# Fitting a nanobody to the Vsr endonuclease

A surface that mixes leucines with glutamines poses a double problem: a binder must cover greasy side chains without stranding the polar groups between them. The DNA mismatch endonuclease Vsr of Enterobacterales offers such a site, largely helical and bordered by charged residues. All structures and binding effects here are computed from models, not measured.

Target: MADIVDKTTRSKIMSQVRSTNTKPELIIRKGLYEQGFRYRLYRTDLPGKPDLCLAKYKAVIFIHGCQWHWHGCPRSRMPATNIDYWKNKIERNIIRDRQHIQQLLNKEWRILIIWECAIKKSLLTQTLLLTQQWLCNGNLRYNQIEPLNKREVLLTEAKLLSDDDF

Starting nanobody: QVQLQESGGGLVQAGGSLRLSCAASGNISRFGSLGWYRQAPGKEREFVAGILGRSTAYADSVKGRFTISRDNAKNTVYLQMNSLKPEDTAVYYCAAFGPRPGGDYWGQGTQVTVSS

Predicted structure:
């Protein structure tokens, strides 16, 4: 059951991730696994279908692309063409994210958002260190990891965007 | 229960060096990560340096001046601090994390004061 990481299972996971084209998710999964953290990849019964579910920590992790889930960073720029289409898509994502986060909080889950802009080579070791710090401190409920600058990341309280933030 | 105890803090002139030690009561090789944090008066605790497997990471403000290391045989984590600045004045905490739930362990802290 928990042998997610035997040779055959690992090969399937790597193939499946490649077919879904979600590199940042794979990077975080591998980093946590290498350091002894274990998780489930498919909790479709949880709101928002988190990228990782670490039941022992009562925690879920979402790895968010900045352009689709909007959090105000430079990578959240609106595309120049088809502005109405993209505006509607981003707004639906934000509303959906807000609803899913509230549902998870109501079920007493701890929630970590790791923004894609925090998952690059120069920042990865720090991001993984902060992720472990967050996982191990059960008092932290709803937080995010995002870049402070090109060389540093921060673990901060997360904020649900409201309709007024558009 | 793992206990962490820092030592090596003190008063030092700007430009000087200190080496902090963190003695653990248990086997430090079992943790997912090890690190040093600091808290200046009126500020939040901030990351200084960490070890994750074979990799290390440093806050930008200390990169090139501080070095984190460990000695698994002595169950000790070190922070070598060179070219100290008044801005480095803080209480320094040793920390160890994971992979077990509730596995965040912190020392009591050691004061480092850098005078100009």
């Amino acid at each position: 059951m928990a042998d997610i990481v035997d040779k055959t299972t690992r090969s399937k996971i790597m193939s499946q991730v490649r077919s879904t084209n979600t590199k940042p998710e794979l990077i975080i999964r591998k980093g946590l696994y290498e350091q002894g953290f274990r998780y489930r990849l498919y909790r479709t019964d949880l709101p928002g279908k988190p990228d990782l579910c670490l039941a022992k920590y009562k925690a879920v992790i979402f790895i968010h692309g900045c352009q689709w889930h909007w959090h105000g960073c430079p990578r959240s720029r609106m595309p120049a063409t088809n502005i109405d289409y993209w505006k509607n898509k981003i707004e639906r994502n934000i509303i959906r994210d807000r609803q899913h986060i509230q549902q998870l909080l109501n079920k007493e889950w701890r929630i970590l958002i790791i923004w894609e802009c925090a998952i690059k080579k120069s920042l990865l070791t720090q991001t993984l260190l902060l992720t472990q710090q967050w996982l191990c401190n059960g008092n932290l409920r709803y937080n995010q990891i995002e870049p402070l600058n090109k060389r540093e990341v921060l673990l901060t309280e997360a904020k649900l965007l409201s309709d007024d933030d558009f | 229960q793992v206990q962490l105890q820092e030592s090596g803090g003190g008063l030092v002139q700007a430009g000087g060096s200190l080496r902090l030690s963190c003695a653990a009561s248990g086997n430090i090789s079992r943790f997912g990560s090890l690190g040093w944090y600091r808290q200046a008066p009126g500020k939040e605790r901030e990351f200084v340096a960490g070890i994750l497997g074979r990799s290390t990471a440093y806050a930008d403000s200390v990169k090139g001046r501080f070095t984190i290391s460990r000695d698994n045989a002595k169950n000790t984590v070190y922070l070598q601090m060179n070219s100290l600045k008044p801005e480095d004045t803080a209480v320094y905490y040793c920390a160890a994390f994971g992979p077990r739930p509730g596995g965040d362990y912190w020392g009591q802290g050691t004061q480092v004061t850098v005078s100009s």

Numbering is sequential along each chain, not by an antibody scheme. Substitutions are always in the binder, and Vsr residues are labelled "target". Each mutant is built from and compared with the reference, the best design so far.

## 1. P99F+P101L+D104N

Due to P99F+P101L+D104N, the predicted interaction is severely undermined. In the reference CDR3, P99 lies against target G36 and F37, P101 against target K56 and Y57, and D104 against target C136 and N137. The mutant cannot be placed reliably. Losing rigid prolines may loosen the loop, but no substitution is isolated.

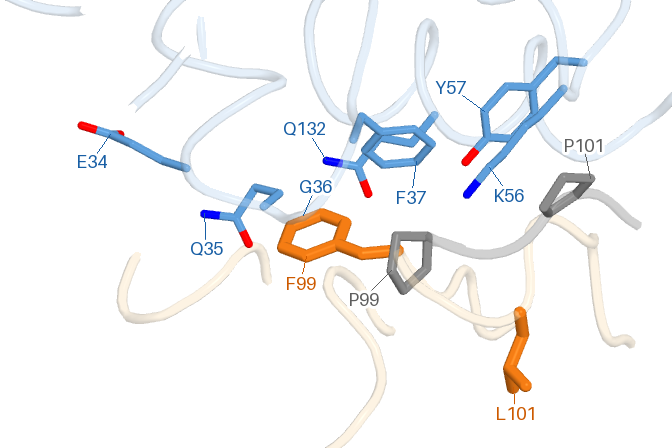
P99F+P101L overlaid on the earlier pose near target G36, F37, K56 and Y57, with old side chains gray, new ones orange and target residues blue. Each close-up shows one of several predicted models, with close polar atoms joined by dashes; some don't hold up in repeat predictions, and the text doesn't count them.

## 2. S33Y

S33Y seems to diminish predicted affinity sharply. S33, in CDR1, hydrogen-bonds to target Q132, while the mutant has no dependable binding geometry. Tyrosine keeps a hydroxyl but holds it much farther out, on a ring that probably does not fit.

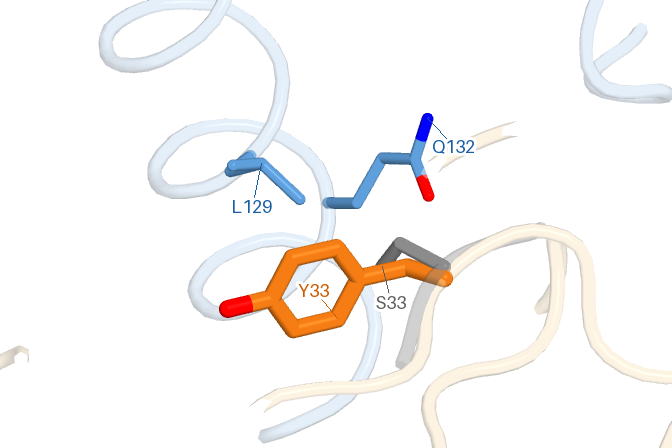
S33Y overlaid on the earlier pose, with target L129 and Q132.

## 3. G53A

Binding-wise, the G53A variant is predicted to be badly impaired. G53, in CDR2, only grazes target Q35, yet the added methyl leaves the model unsure of the complex. The contacts do not explain this.

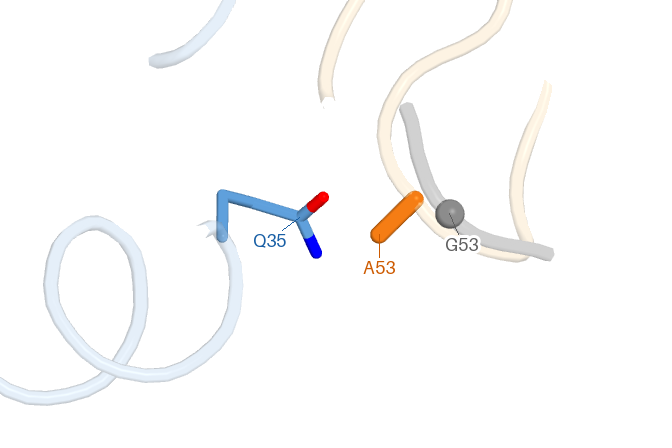
G53A overlaid on the earlier pose, with target Q35.

## 4. L52A

L52A yields a binder expected to grip the target far less firmly than the reference. L52, in CDR2, nestles among target Q35, T125, L128 and L129. No credible complex emerges with alanine, presumably because it is too short to bury this hydrophobic patch.

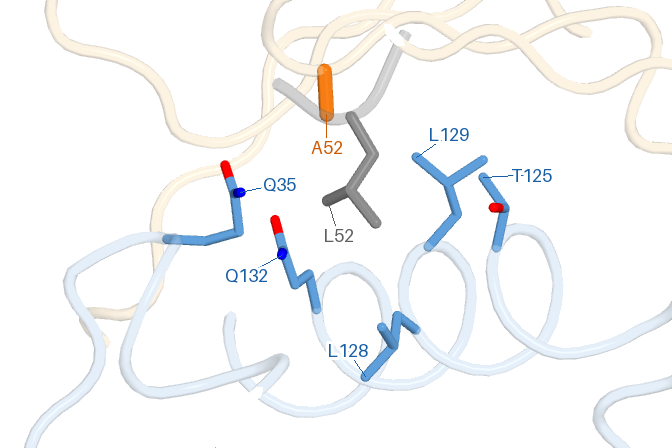
L52A overlaid on the earlier pose, with target Q35, T125, L128 and L129.

## 5. G102E

Due to G102E, the modelled interaction is greatly weakened. G102, in CDR3, brushes target C136, and the mutant's placement is uncertain. A long, charged side chain may be hard to accommodate here.

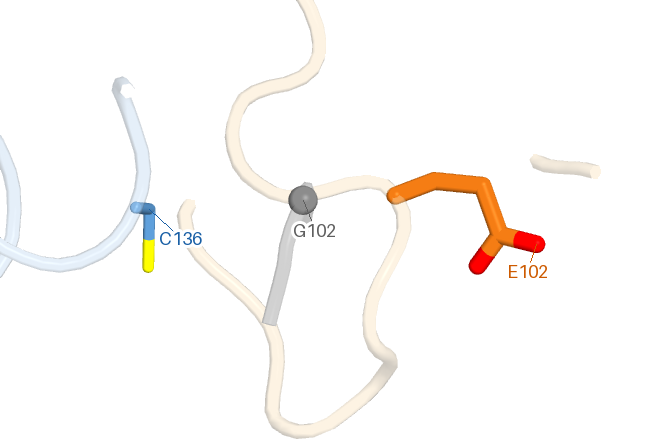
G102E overlaid on the earlier pose, with target C136.

## 6. S33E

S33E appears to cut predicted affinity steeply. Glutamate could in principle accept a hydrogen bond from target Q132, serine's partner, but no reliable arrangement results. Together with S33Y, this suggests limited room at this position.

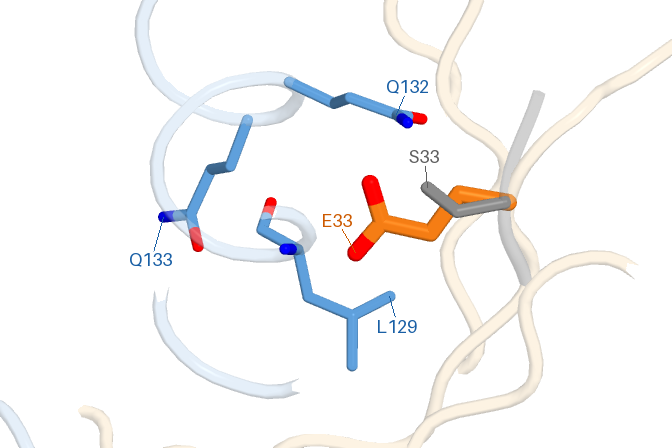
S33E overlaid on the earlier pose, with target L129, Q132 and Q133.

## 7. G32Y

In computed binding, the G32Y variant is heavily impaired. G32, in CDR1, skims target Q35 and Q132, and the mutant finds no convincing orientation. An aromatic ring may overfill the space beside these glutamines.

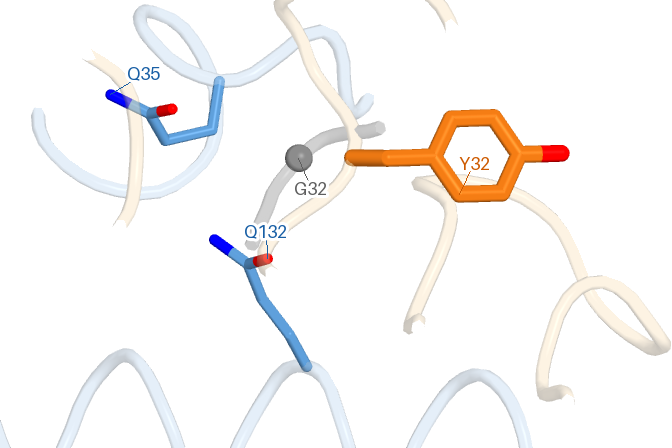
G32Y overlaid on the earlier pose, with target Q35 and Q132.

## 8. G50F

G50F gives a binder predicted to hold much less firmly than the reference. G50, in CDR2, makes marginal contact with target L129. Phenylalanine is a natural partner for leucine, but the complex becomes ill-defined, perhaps because the ring crowds the surfaces apart.

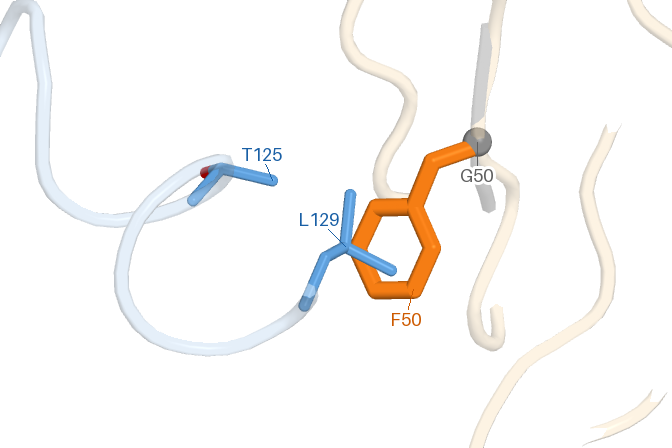
G50F overlaid on the earlier pose, with target T125 and L129.

## 9. R30S

Due to R30S, the predicted interaction is reinforced. Neither arginine nor serine at this CDR1 position keeps steady contact with the target, so any effect of removing the long, positive side chain is probably indirect. This mutant becomes the reference.

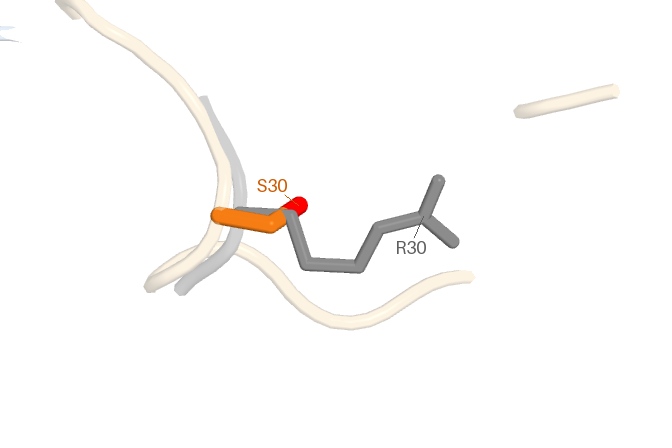
R30S, with no target residue close enough to draw.

## 10. G53N+R100N+P101I

G53N+R100N+P101I seems to diminish modelled affinity. N53 grazes target Q35 as glycine did. In CDR3, N100 loses arginine's light contact with target Y57 and C136, and I101 loses proline's contact with target K56 and Y57. Backbone hydrogen bonds from S33 to target Q132 and P99 to target Y57 also vanish. The loop seems to withdraw, though the cause is not isolated.

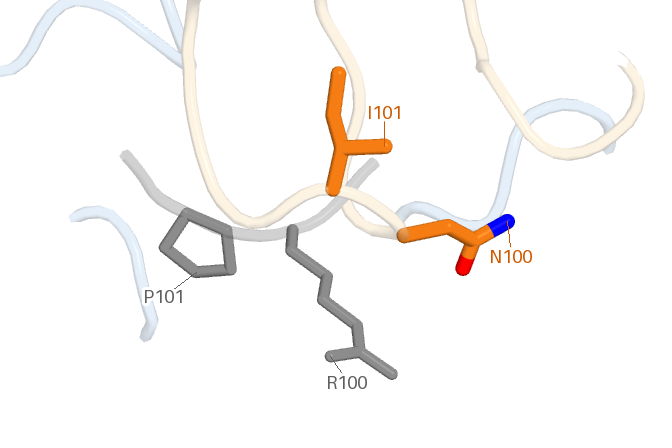
R100N+P101I with the old binder overlaid on the new pose, and no target residue close enough to draw.

## 11. G53E

Binding-wise, the G53E variant is predicted to be essentially unchanged. E53 gains a backbone hydrogen bond with target Q35, and S55 a hydrogen bond with target T125. Perhaps offsetting these, Y37 no longer lies against target Q133, P101 leaves target K56, and P99 loses its bond to target Y57. Since glutamate is tolerated, size alone cannot explain G53A. The reference keeps glycine.

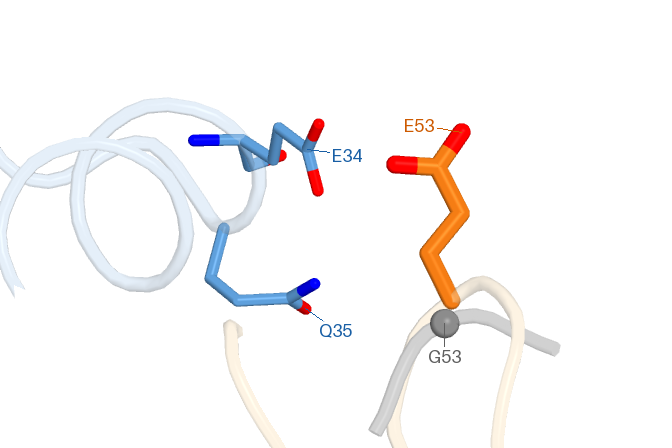
G53E with target E34 and Q35.

## 12. F97I+P99G+R100N

F97I+P99G+R100N yields a binder expected to grip far more loosely than the reference. F97, in CDR3, spreads across target Q132, Q133 and C136. Isoleucine lacks its flat ring, and glycine lacks the rigidity of P99. Either change, or R100N, could account for the poorly defined complex.

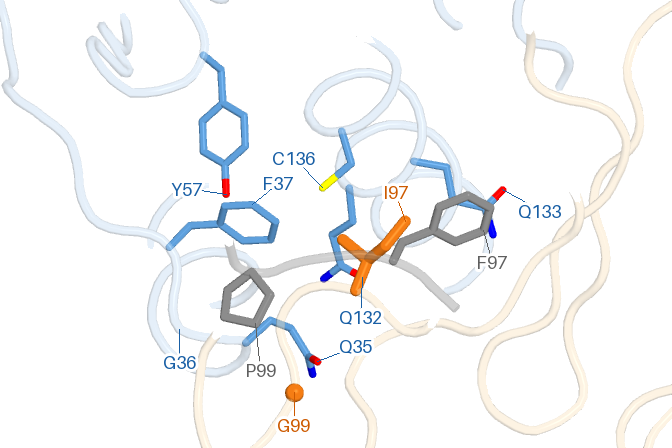
F97I+P99G with target G36, F37, Y57, Q132, Q133 and C136.

## 13. G32T+G102S+D104G

Due to G32T+G102S+D104G, the computed interaction is strengthened. T32 rests against target Q35 and hydrogen-bonds to target Q132, as suits a compact side chain bearing both methyl and hydroxyl. S102 lightly meets target K56 and Y57, while G104 only brushes target C136.

Elsewhere, F47 reaches target L130, S33 trades its hydrogen bonds to target Q132 for simple packing, and P99 loses its bond to target Y57. Threonine is a plausible contributor, but credit belongs to the set, which enters the reference.

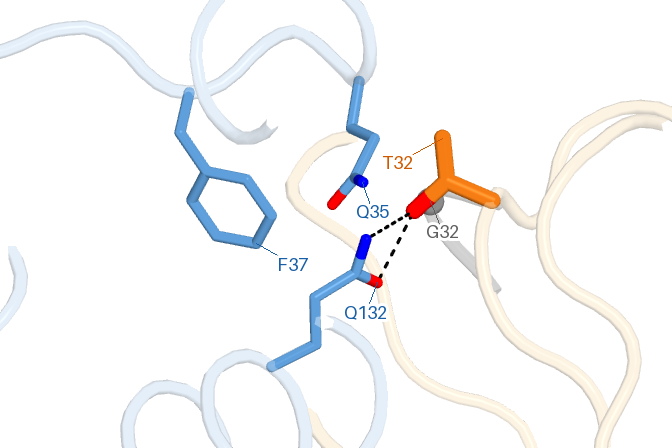
G32T with target Q35, F37 and Q132.

## 14. G103P

G103P appears to lower predicted affinity. Both residues just skim target C136, and Y58 even gains a backbone hydrogen bond to target Q126. The contacts do not explain the decline; proline may constrain CDR3 unfavorably.

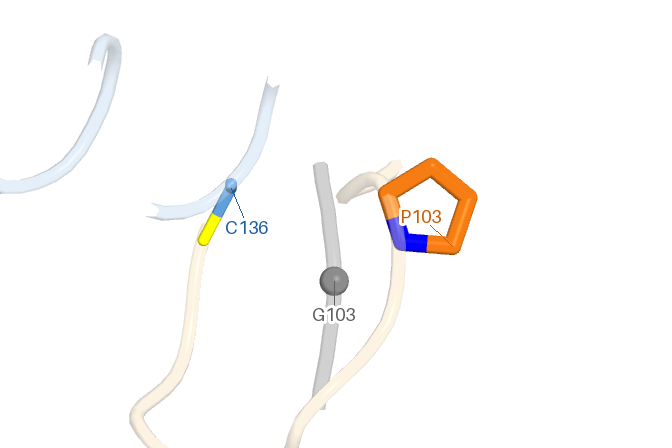
G103P with target C136.

## 15. S55D+G103P+G104A

In modelled binding, the S55D+G103P+G104A variant is severely impaired. S55, in CDR2, sits against target T125, and both glycines lie near target C136. The mutant has no trustworthy placement. G103P is unfavorable alone, and added charge or further loop stiffening may compound it.

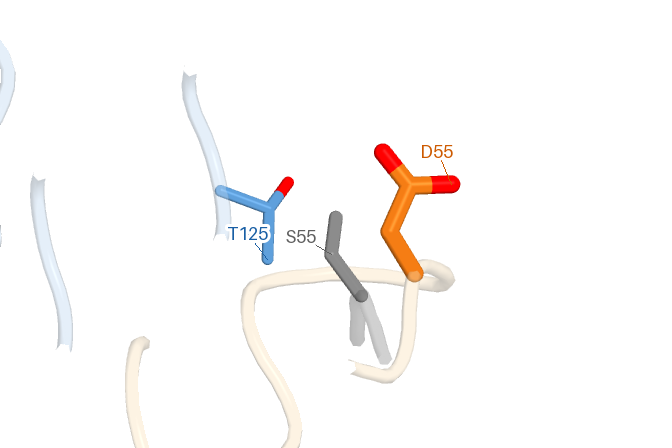
S55D with target T125.

## 16. S33Y+P99F+G103M

S33Y+P99F+G103M produces a binder predicted to hold far less firmly than the reference. It adds bulk facing target Q132, F37 and C136, respectively, and cannot be positioned with confidence. S33Y was very costly alone, so little can be inferred about the others.

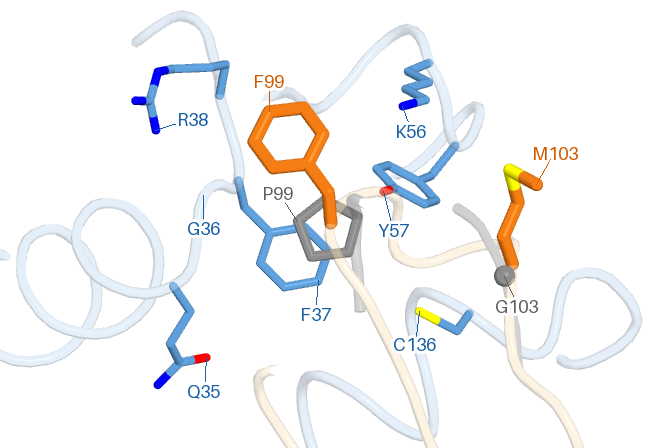
P99F+G103M overlaid on the earlier pose, with target G36, F37, Y57 and C136.

## 17. T32F+F97I+P99R

Due to T32F+F97I+P99R, the predicted interaction is deeply undermined, and no clear binding mode emerges. F32 lacks threonine's hydroxyl for target Q132, I97 removes a ring from the target helix, and R99 puts charge where proline met target F37. The result echoes G32Y without isolating a cause.

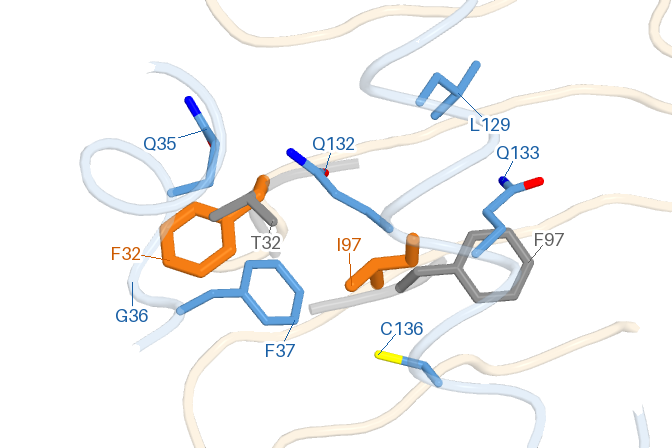
T32F+F97I with target Q35, Q132, Q133 and C136.

## 18. A59Y

A59Y seems to reduce computed affinity. In CDR2, tyrosine lies against target E152, which alanine scarcely reaches. P99 regains its bond to target Y57, and P101 settles against target K56 and Y57, while S33 loses its packing with target Q132. The contacts give no clear reason, and the reference stands.

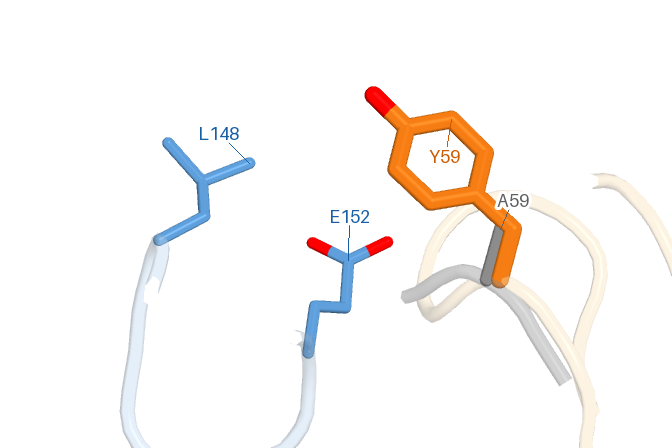
A59Y with target L148 and E152.

## The resulting design

The best design is mutant 13, carrying R30S+G32T+G102S+D104G. Its predicted binding is far better than the starting nanobody's, and its interface is modelled with moderate confidence.

Final sequence: QVQLQESGGGLVQAGGSLRLSCAASGNISSFTSLGWYRQAPGKEREFVAGILGRSTAYADSVKGRFTISRDNAKNTVYLQMNSLKPEDTAVYYCAAFGPRPSGGYWGQGTQVTVSS

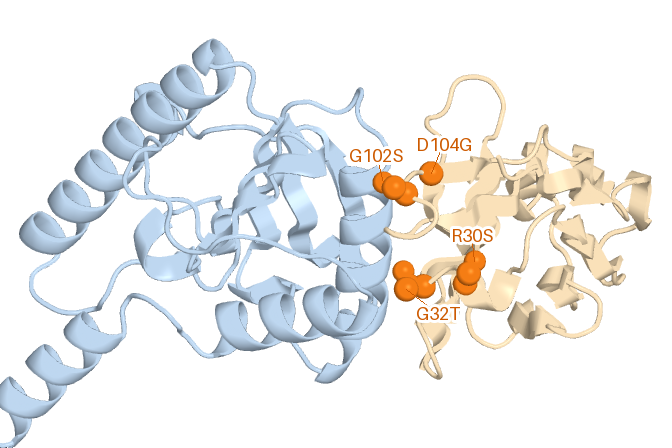
The final complex, with the target pale blue, the binder pale orange and side chains differing from the start as orange spheres.

## What this target asks of a binder

The predictions favor hydrophobic cover for the target helix running from T125 to C136. Binder L52 covers target L128 and L129, framework F47 meets target L129 and L130, and F97 spans target Q132, Q133 and C136. Of these, only L52 is tested alone. Binder P99 meets the target loop at G36 and F37, and every combination replacing it fares poorly.

Around target Q35 and Q132, the models prefer small hydroxyl-bearing side chains, as in binder T32 and S33. Further polar contacts, never varied, come from binder Y37, hydrogen-bonded to target Q133, and binder D60, salt-bridged to target R151. Like charges remain close there: binder D60 with target E152, and binder K63 with target R151.

The predictions also favor serine over arginine at binder position 30 and, as part of a set, small uncharged residues at 102 and 104. They disfavor aromatic rings at 32, 33, 50 and 59, glutamate at 33 and 102, alanine at 52 and 53, and proline at 103.